# Nanobody variants against a bacterial DUF1330 protein

A tyrosine sits among the charged side chains of a mostly helical patch on the target, a bacterial DUF1330 domain-containing protein. The binder modelled against this patch is a nanobody (VHH).

Target sequence: MAAYFIVDIEVNDPQMYEEYRKLVGPTLERYGGKFLARGGATETIEGDWRPKRLVMLEFEDADQFKRWYYSPEYSEAREIRFKASSARAILVEGIVEGI

Starting nanobody: QVQLVESGGGMVQPGGSLRLSCAASGFDFDISLMSWVRRAPGKGPEWVSTIERPEGTTYYADSVKGRFTISRDNAKNTLYLQMNSLKPEDTALYYCARDGYPPYDLRLYFHWGQGTQVTVSS

That tyrosine is Y70, with residues numbered sequentially along each chain and no antibody scheme applied. In the starting complex it is touched by the binder's L33 and Y101, and Y101 also reaches target D63, K66 and R67. Binder E52 forms a salt bridge with K66, while binder F110 lies over target S71, P72 and S75. Further along, the binder's D28, I31 and R98 face the stretch of target containing R78, E79 and F82.

Each round makes one mutation in the working design, meaning the best variant so far, and is compared with it. All structures and binding outcomes here come from computational prediction, and none has been measured.

## Round 1: Y101E

Binder Y101, in CDR3, hydrogen-bonds to target D63 and rests against D63, K66, R67 and Y70. With glutamate in its place, the nanobody is a far poorer predicted binder, and no reliable complex emerges. A negative charge might seem suited to K66 and R67, but it probably cannot replace the ring's broad surface, and D63 may repel it.

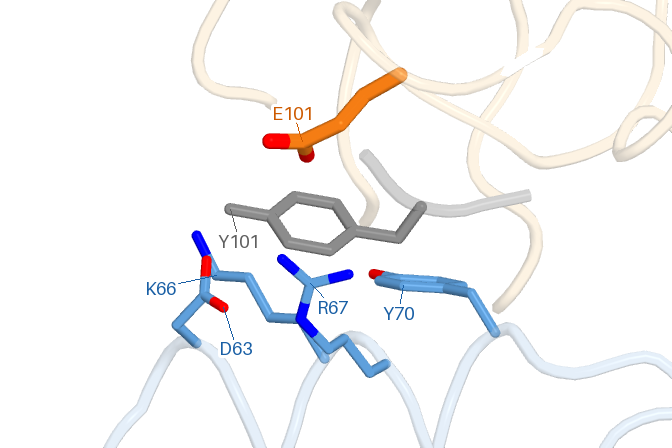
Y101E is overlaid on the earlier pose, with the old side chain in gray, the new one in orange and target D63, K66, R67 and Y70 in blue. Dashes in these pictures mark polar contacts in a single prediction; the text counts only contacts that most of the models share.

## Round 2: S32Y

Tyrosine replaces the binder's S32, a CDR1 residue that only grazes target Y70. The result is a much poorer predicted binder. The model cannot place it on the target with confidence, perhaps because a large ring does not fit where the serine sits.

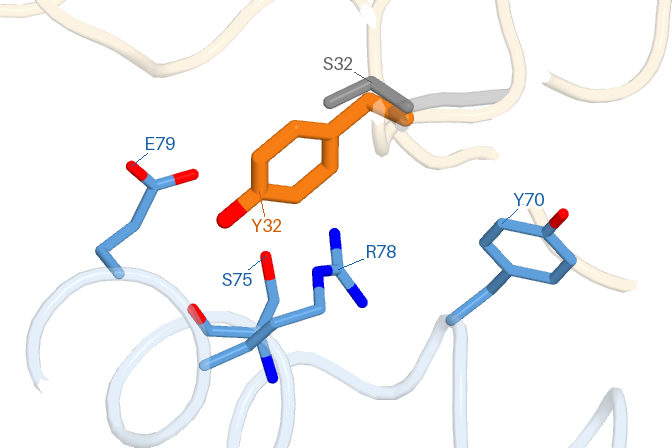
S32Y is superimposed on the earlier pose beside target Y70, S75, R78 and E79.

## Round 3: I31Y

Binder I31, also in CDR1, leans on target R78 and F82. Changing it to tyrosine gives a better predicted binder, which becomes the working design.

Y31 keeps the contact with F82 and makes a backbone hydrogen bond to R78. Elsewhere, binder D28 no longer holds its charge close to target E79, and binder Y101 loses contact with target Y70. An aromatic ring may suit F82 better than a branched chain does, and reduced repulsion near E79 could also help.

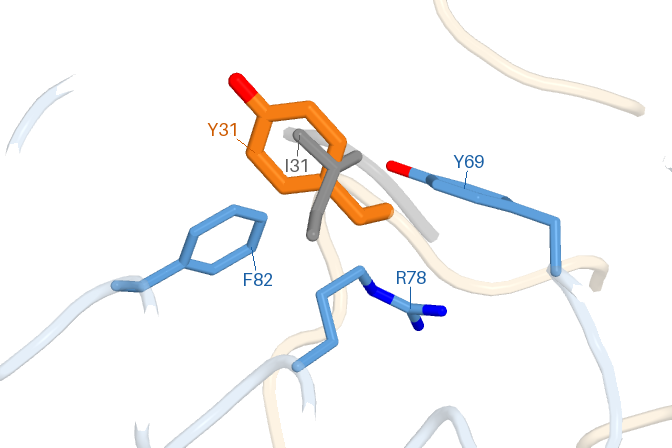
I31Y is shown with target Y69, R78 and F82.

## Round 4: Y31L

The binder's new Y31, with its backbone bond to target R78 and its contact with F82, becomes leucine. This variant is a poorer predicted binder, so tyrosine stays. Leucine touches R78 and F82 as isoleucine did, and it too lacks the hydrogen bond. Hydrophobic character alone seems not to match what the ring provides.

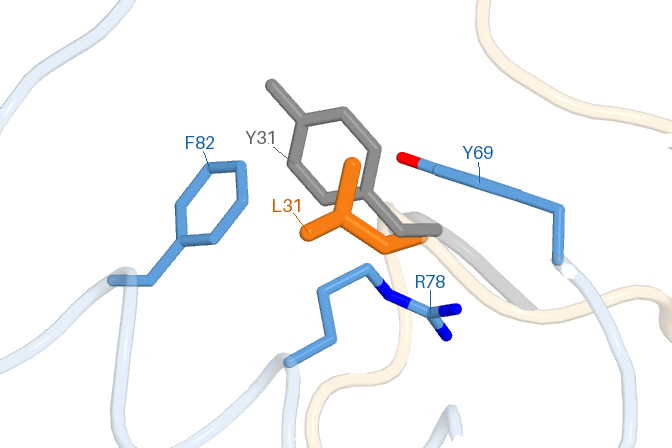
Y31L appears next to target Y69, R78 and F82.

## Round 5: L33E

Binder L33 in CDR1 sits against target Y70 and is mutated to glutamate. A far poorer predicted binder results, with no dependable pose. The likely cost is exchanging a nonpolar partner for the Y70 ring for a carboxylate that prefers water.

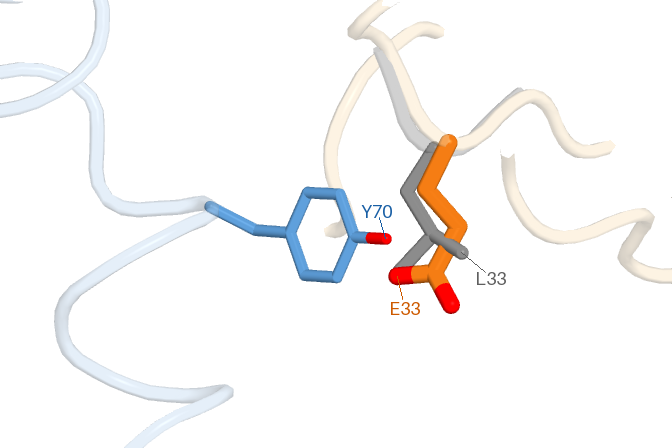
L33E is laid over the earlier pose near target Y70.

## Round 6: R98W

Tryptophan replaces binder R98, a CDR3 residue near the similarly charged target R78. The nanobody becomes a much poorer predicted binder, and its position on the target is uncertain. Any relief from charge repulsion is apparently outweighed. The rigid indole may not fit, or the arginine may be useful near target E79, its salt-bridge partner in the starting complex.

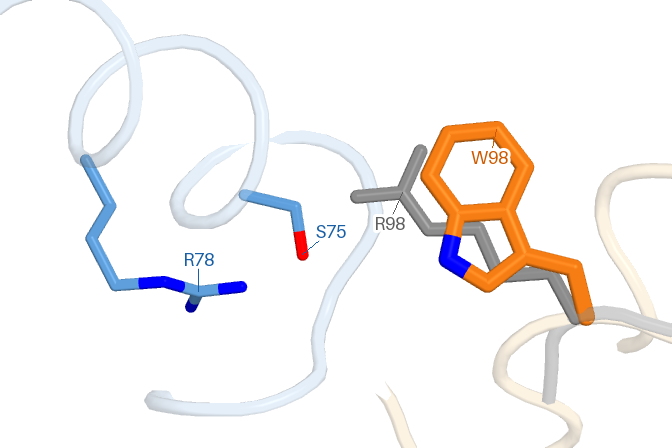
R98W is placed on the earlier pose with target S75 and R78.

## Round 7: D99G

Binder D99 in CDR3 makes only marginal contact with target Y70. Glycine here yields a better predicted binder, and the working design now carries I31Y/D99G. G99 is just as peripheral to Y70, so direct contacts do not explain the gain. Removing the side chain may give the loop room or flexibility, or spare it an awkwardly placed charge.

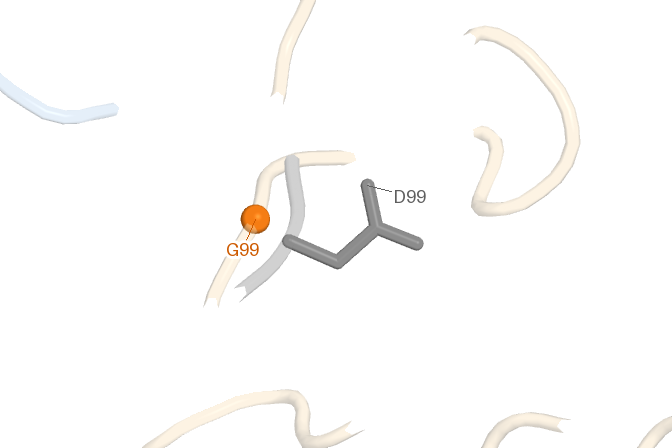
D99G is seen close up, with no target residue near enough to draw.

## Round 8: Y31F

This mutation removes the hydroxyl from binder Y31, which touches target F82 and has a backbone hydrogen bond to R78. Predicted binding is about the same, and the working design keeps tyrosine. F31 preserves both interactions. Taken with the isoleucine and leucine results, this suggests that the ring matters and the hydroxyl adds little.

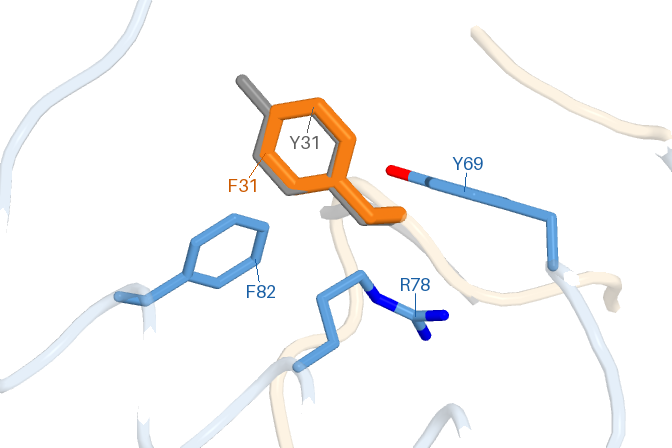
Y31F is drawn alongside target Y69, R78 and F82.

## Round 9: P102D

The binder's P102, in CDR3, brushes target R67 and is changed to aspartate. Despite the prospect of a charge pair, this is a far poorer predicted binder, with no convincing docked arrangement. Proline restricts the backbone, so it may be holding the neighbouring Y101 in position.

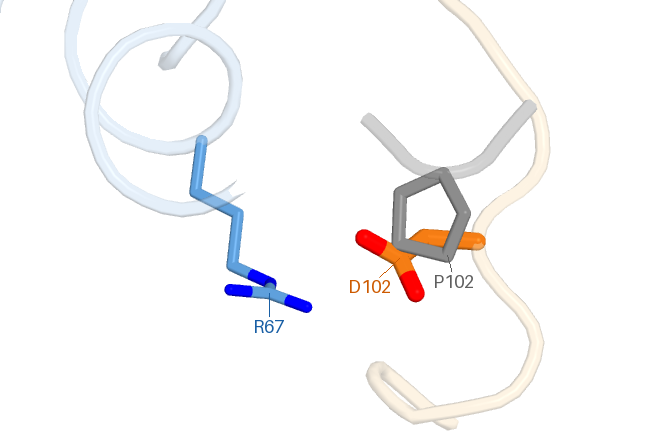
P102D is overlaid on the earlier pose beside target R67.

## Round 10: G99L

Leucine goes in at binder G99, which scarcely reaches target Y70. The variant is a much poorer predicted binder, and glycine is retained. Contact with Y70 remains minimal and offers no explanation. Since both aspartate and leucine trail glycine, space or backbone freedom is a likelier issue than charge alone.

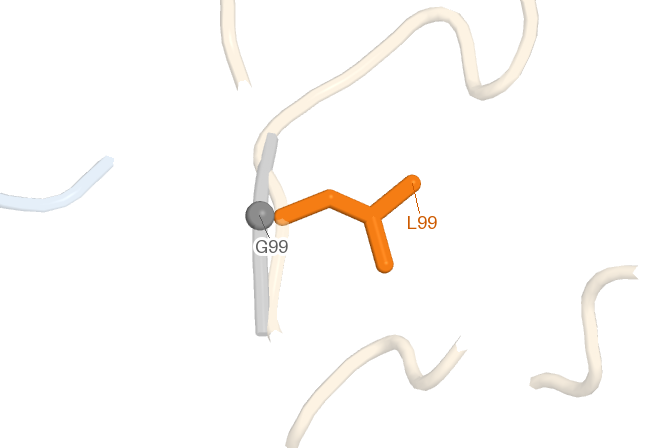
G99L is shown without target residues, as none lies close enough.

## Round 11: L33F

Binder L33, resting on target Y70, now becomes phenylalanine. This makes a far poorer predicted binder, for which the model finds no trustworthy pose. With both an acid and a larger hydrophobic residue disfavored, the position appears to need leucine's size and shape as well as its nonpolar surface.

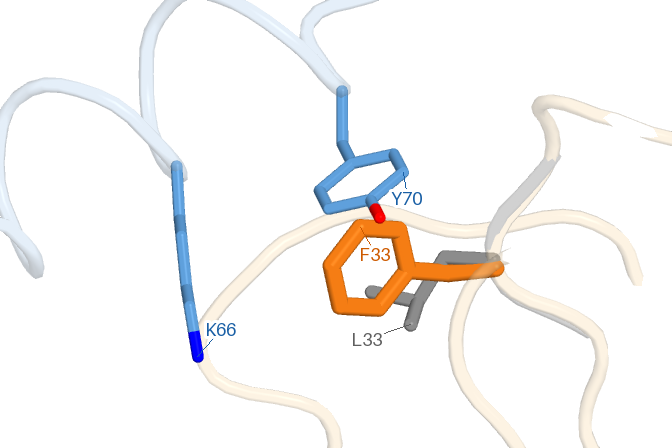
L33F is superimposed on the earlier pose with target K66 and Y70.

## Round 12: D28T

In the working design, binder D28 of CDR1 makes a backbone hydrogen bond to target E79 and lies against E79 and F82. Threonine at this position produces a better predicted binder and is carried forward with I31Y/D99G.

T28 retains the backbone bond and the F82 contact, and adds a further hydrogen bond to E79. A neutral hydroxyl is plausibly a better neighbour for glutamate than another acid. The gain comes even though binder Y31 loses its backbone bond to target R78 and binder R98 loses its salt bridge to E79.

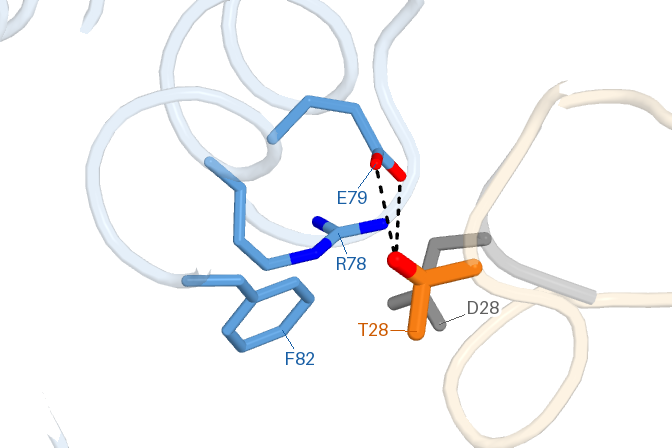
D28T is pictured with target R78, E79 and F82.

## Round 13: R53G

Binder R53 in CDR2, at the fringe of target Y70, is cut back to glycine. The variant is neither a better nor a poorer predicted binder, so R53 remains. Glycine has similarly faint contact with Y70, and the long side chain seems to contribute little to this interface.

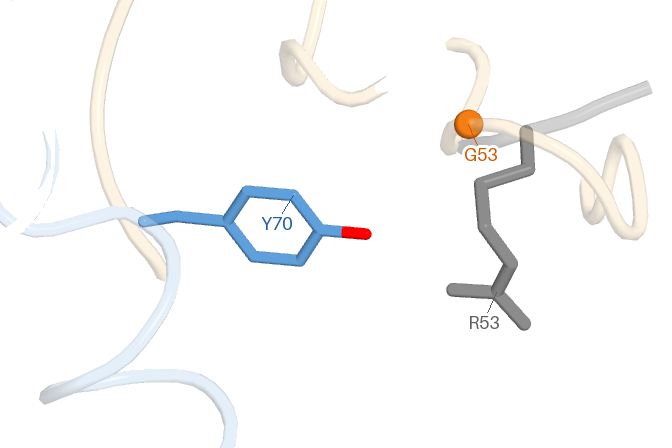
R53G is shown near target Y70.

## Round 14: F110D

Aspartate replaces binder F110, the CDR3 residue that covers target P72 in the working design. The outcome is a much poorer predicted binder. D110 makes no consistent contact with the target, and binder R98 is no longer close to target R78. Aromatic rings often stack well on proline, and a small charged group probably cannot stand in for that surface.

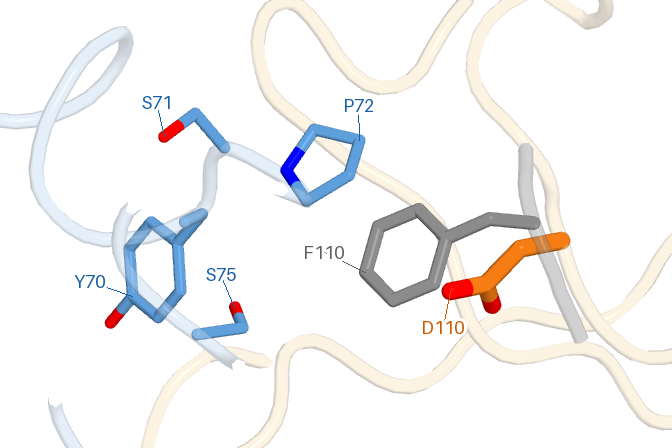
F110D appears with target Y70, S71, P72 and S75.

## Round 15: T28S

Binder T28, which hydrogen-bonds to target E79 and touches F82, loses a methyl group to become serine. The two are comparable predicted binders, and the working design keeps threonine. S28 makes the same contacts, while the backbone bond from binder Y31 to target R78 returns. The hydroxyl that serine and threonine share looks like the useful feature.

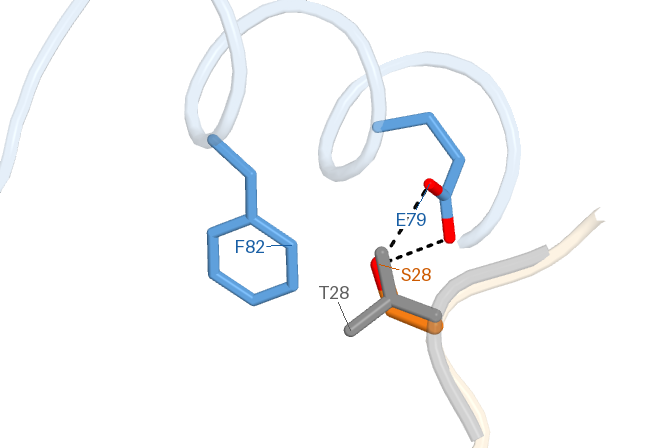
T28S is drawn beside target E79 and F82.

## Round 16: G100A

Binder G100 in CDR3 lightly touches target Y70. Alanine in its place gives a poorer predicted binder and is not kept. The contact with Y70 is still slight and does not account for the drop. The added methyl may crowd the loop or disfavor a bend that glycine allows.

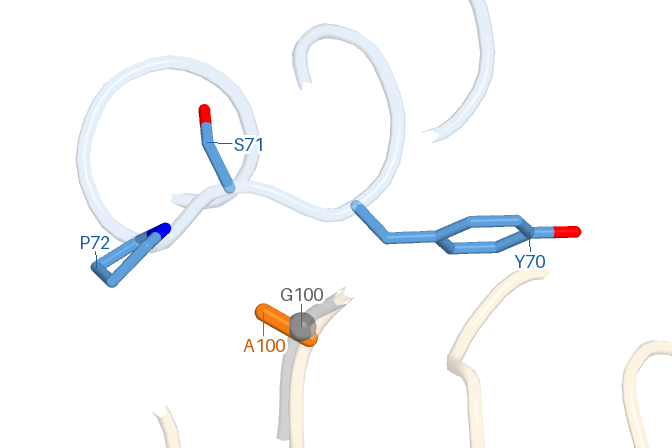
G100A is shown with target Y70, S71 and P72.

## Round 17: Y101S

Serine replaces binder Y101, which at this stage hydrogen-bonds to target D63 and lies along D63, K66 and R67. The mutant is a far poorer predicted binder with no well-defined pose. Serine has a hydroxyl too, but presumably lacks the reach and surface to span these residues.

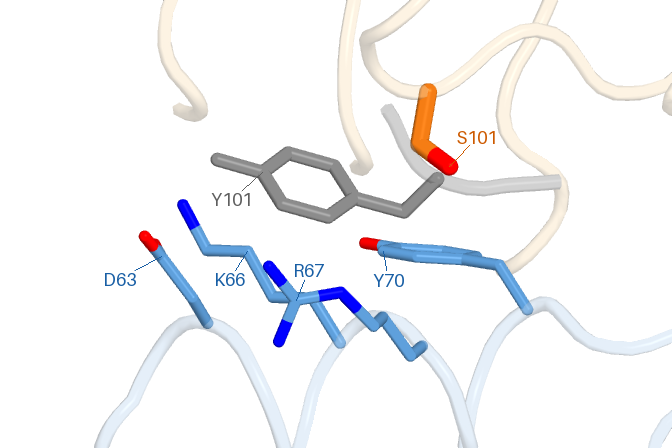
Y101S is laid over the earlier pose with target D63, K66, R67 and Y70.

## Round 18: Y101L

The same binder tyrosine, bonded to target D63 and touching D63, K66 and R67, is changed to leucine. Again the nanobody is a much poorer predicted binder. L101 keeps only the K66 contact. Binder R98 regains its salt bridge to target E79 and binder F110 picks up target S75, but these do not compensate. The position probably needs tyrosine's long, flat shape, and possibly its hydrogen bond.

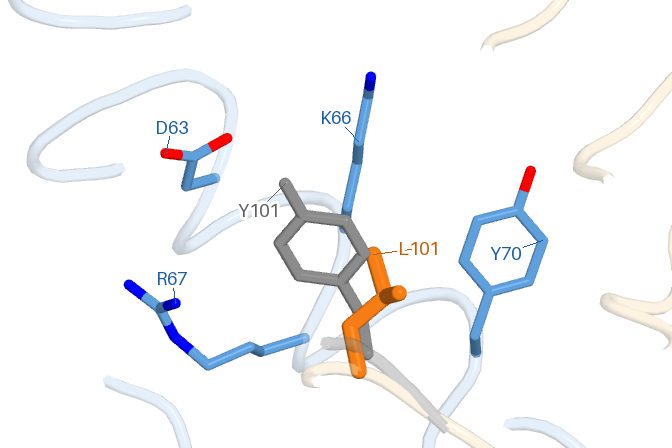
Y101L is pictured among target D63, K66, R67 and Y70.

## What the target wants from a binder

The best design overall carries D28T/I31Y/D99G and is a far better predicted binder than the start, with a confidently modelled interface.

Final nanobody: QVQLVESGGGMVQPGGSLRLSCAASGFTFDYSLMSWVRRAPGKGPEWVSTIERPEGTTYYADSVKGRFTISRDNAKNTLYLQMNSLKPEDTALYYCARGGYPPYDLRLYFHWGQGTQVTVSS

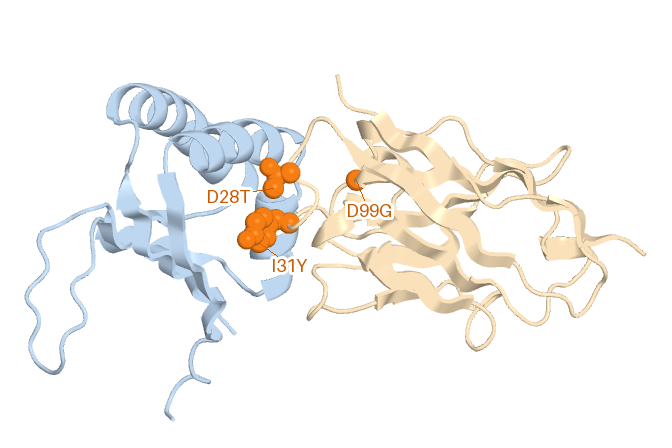
The whole final complex shows the target in pale blue and the binder in pale orange, with the side chains changed by D28T/I31Y/D99G as orange spheres.

The predictions favor aromatic binder residues spread along the site: tyrosine at 101 against target D63, K66 and R67, phenylalanine at 110 over target P72, and tyrosine or phenylalanine at 31 against target F82. They also favor leucine at 33 on target Y70, and threonine or serine at 28 to hydrogen-bond with target E79. In the final model, binder E52 forms a salt bridge and binder Y59 a hydrogen bond with target K66, though neither position is varied here.

Binder residues with little target contact matter too, probably through loop shape. The models prefer glycine at 99 and 100, proline over aspartate at 102, and serine over tyrosine at 32, whereas R53 can lose its side chain with little effect.

They disfavor acids in place of the binder's L33, Y101 or F110, shorter side chains at 101, and added bulk at 32, 33, 99 or 100. They also keep arginine over tryptophan at 98 despite the nearby target R78, so an apparent charge clash is not enough reason to expect that a replacement will help.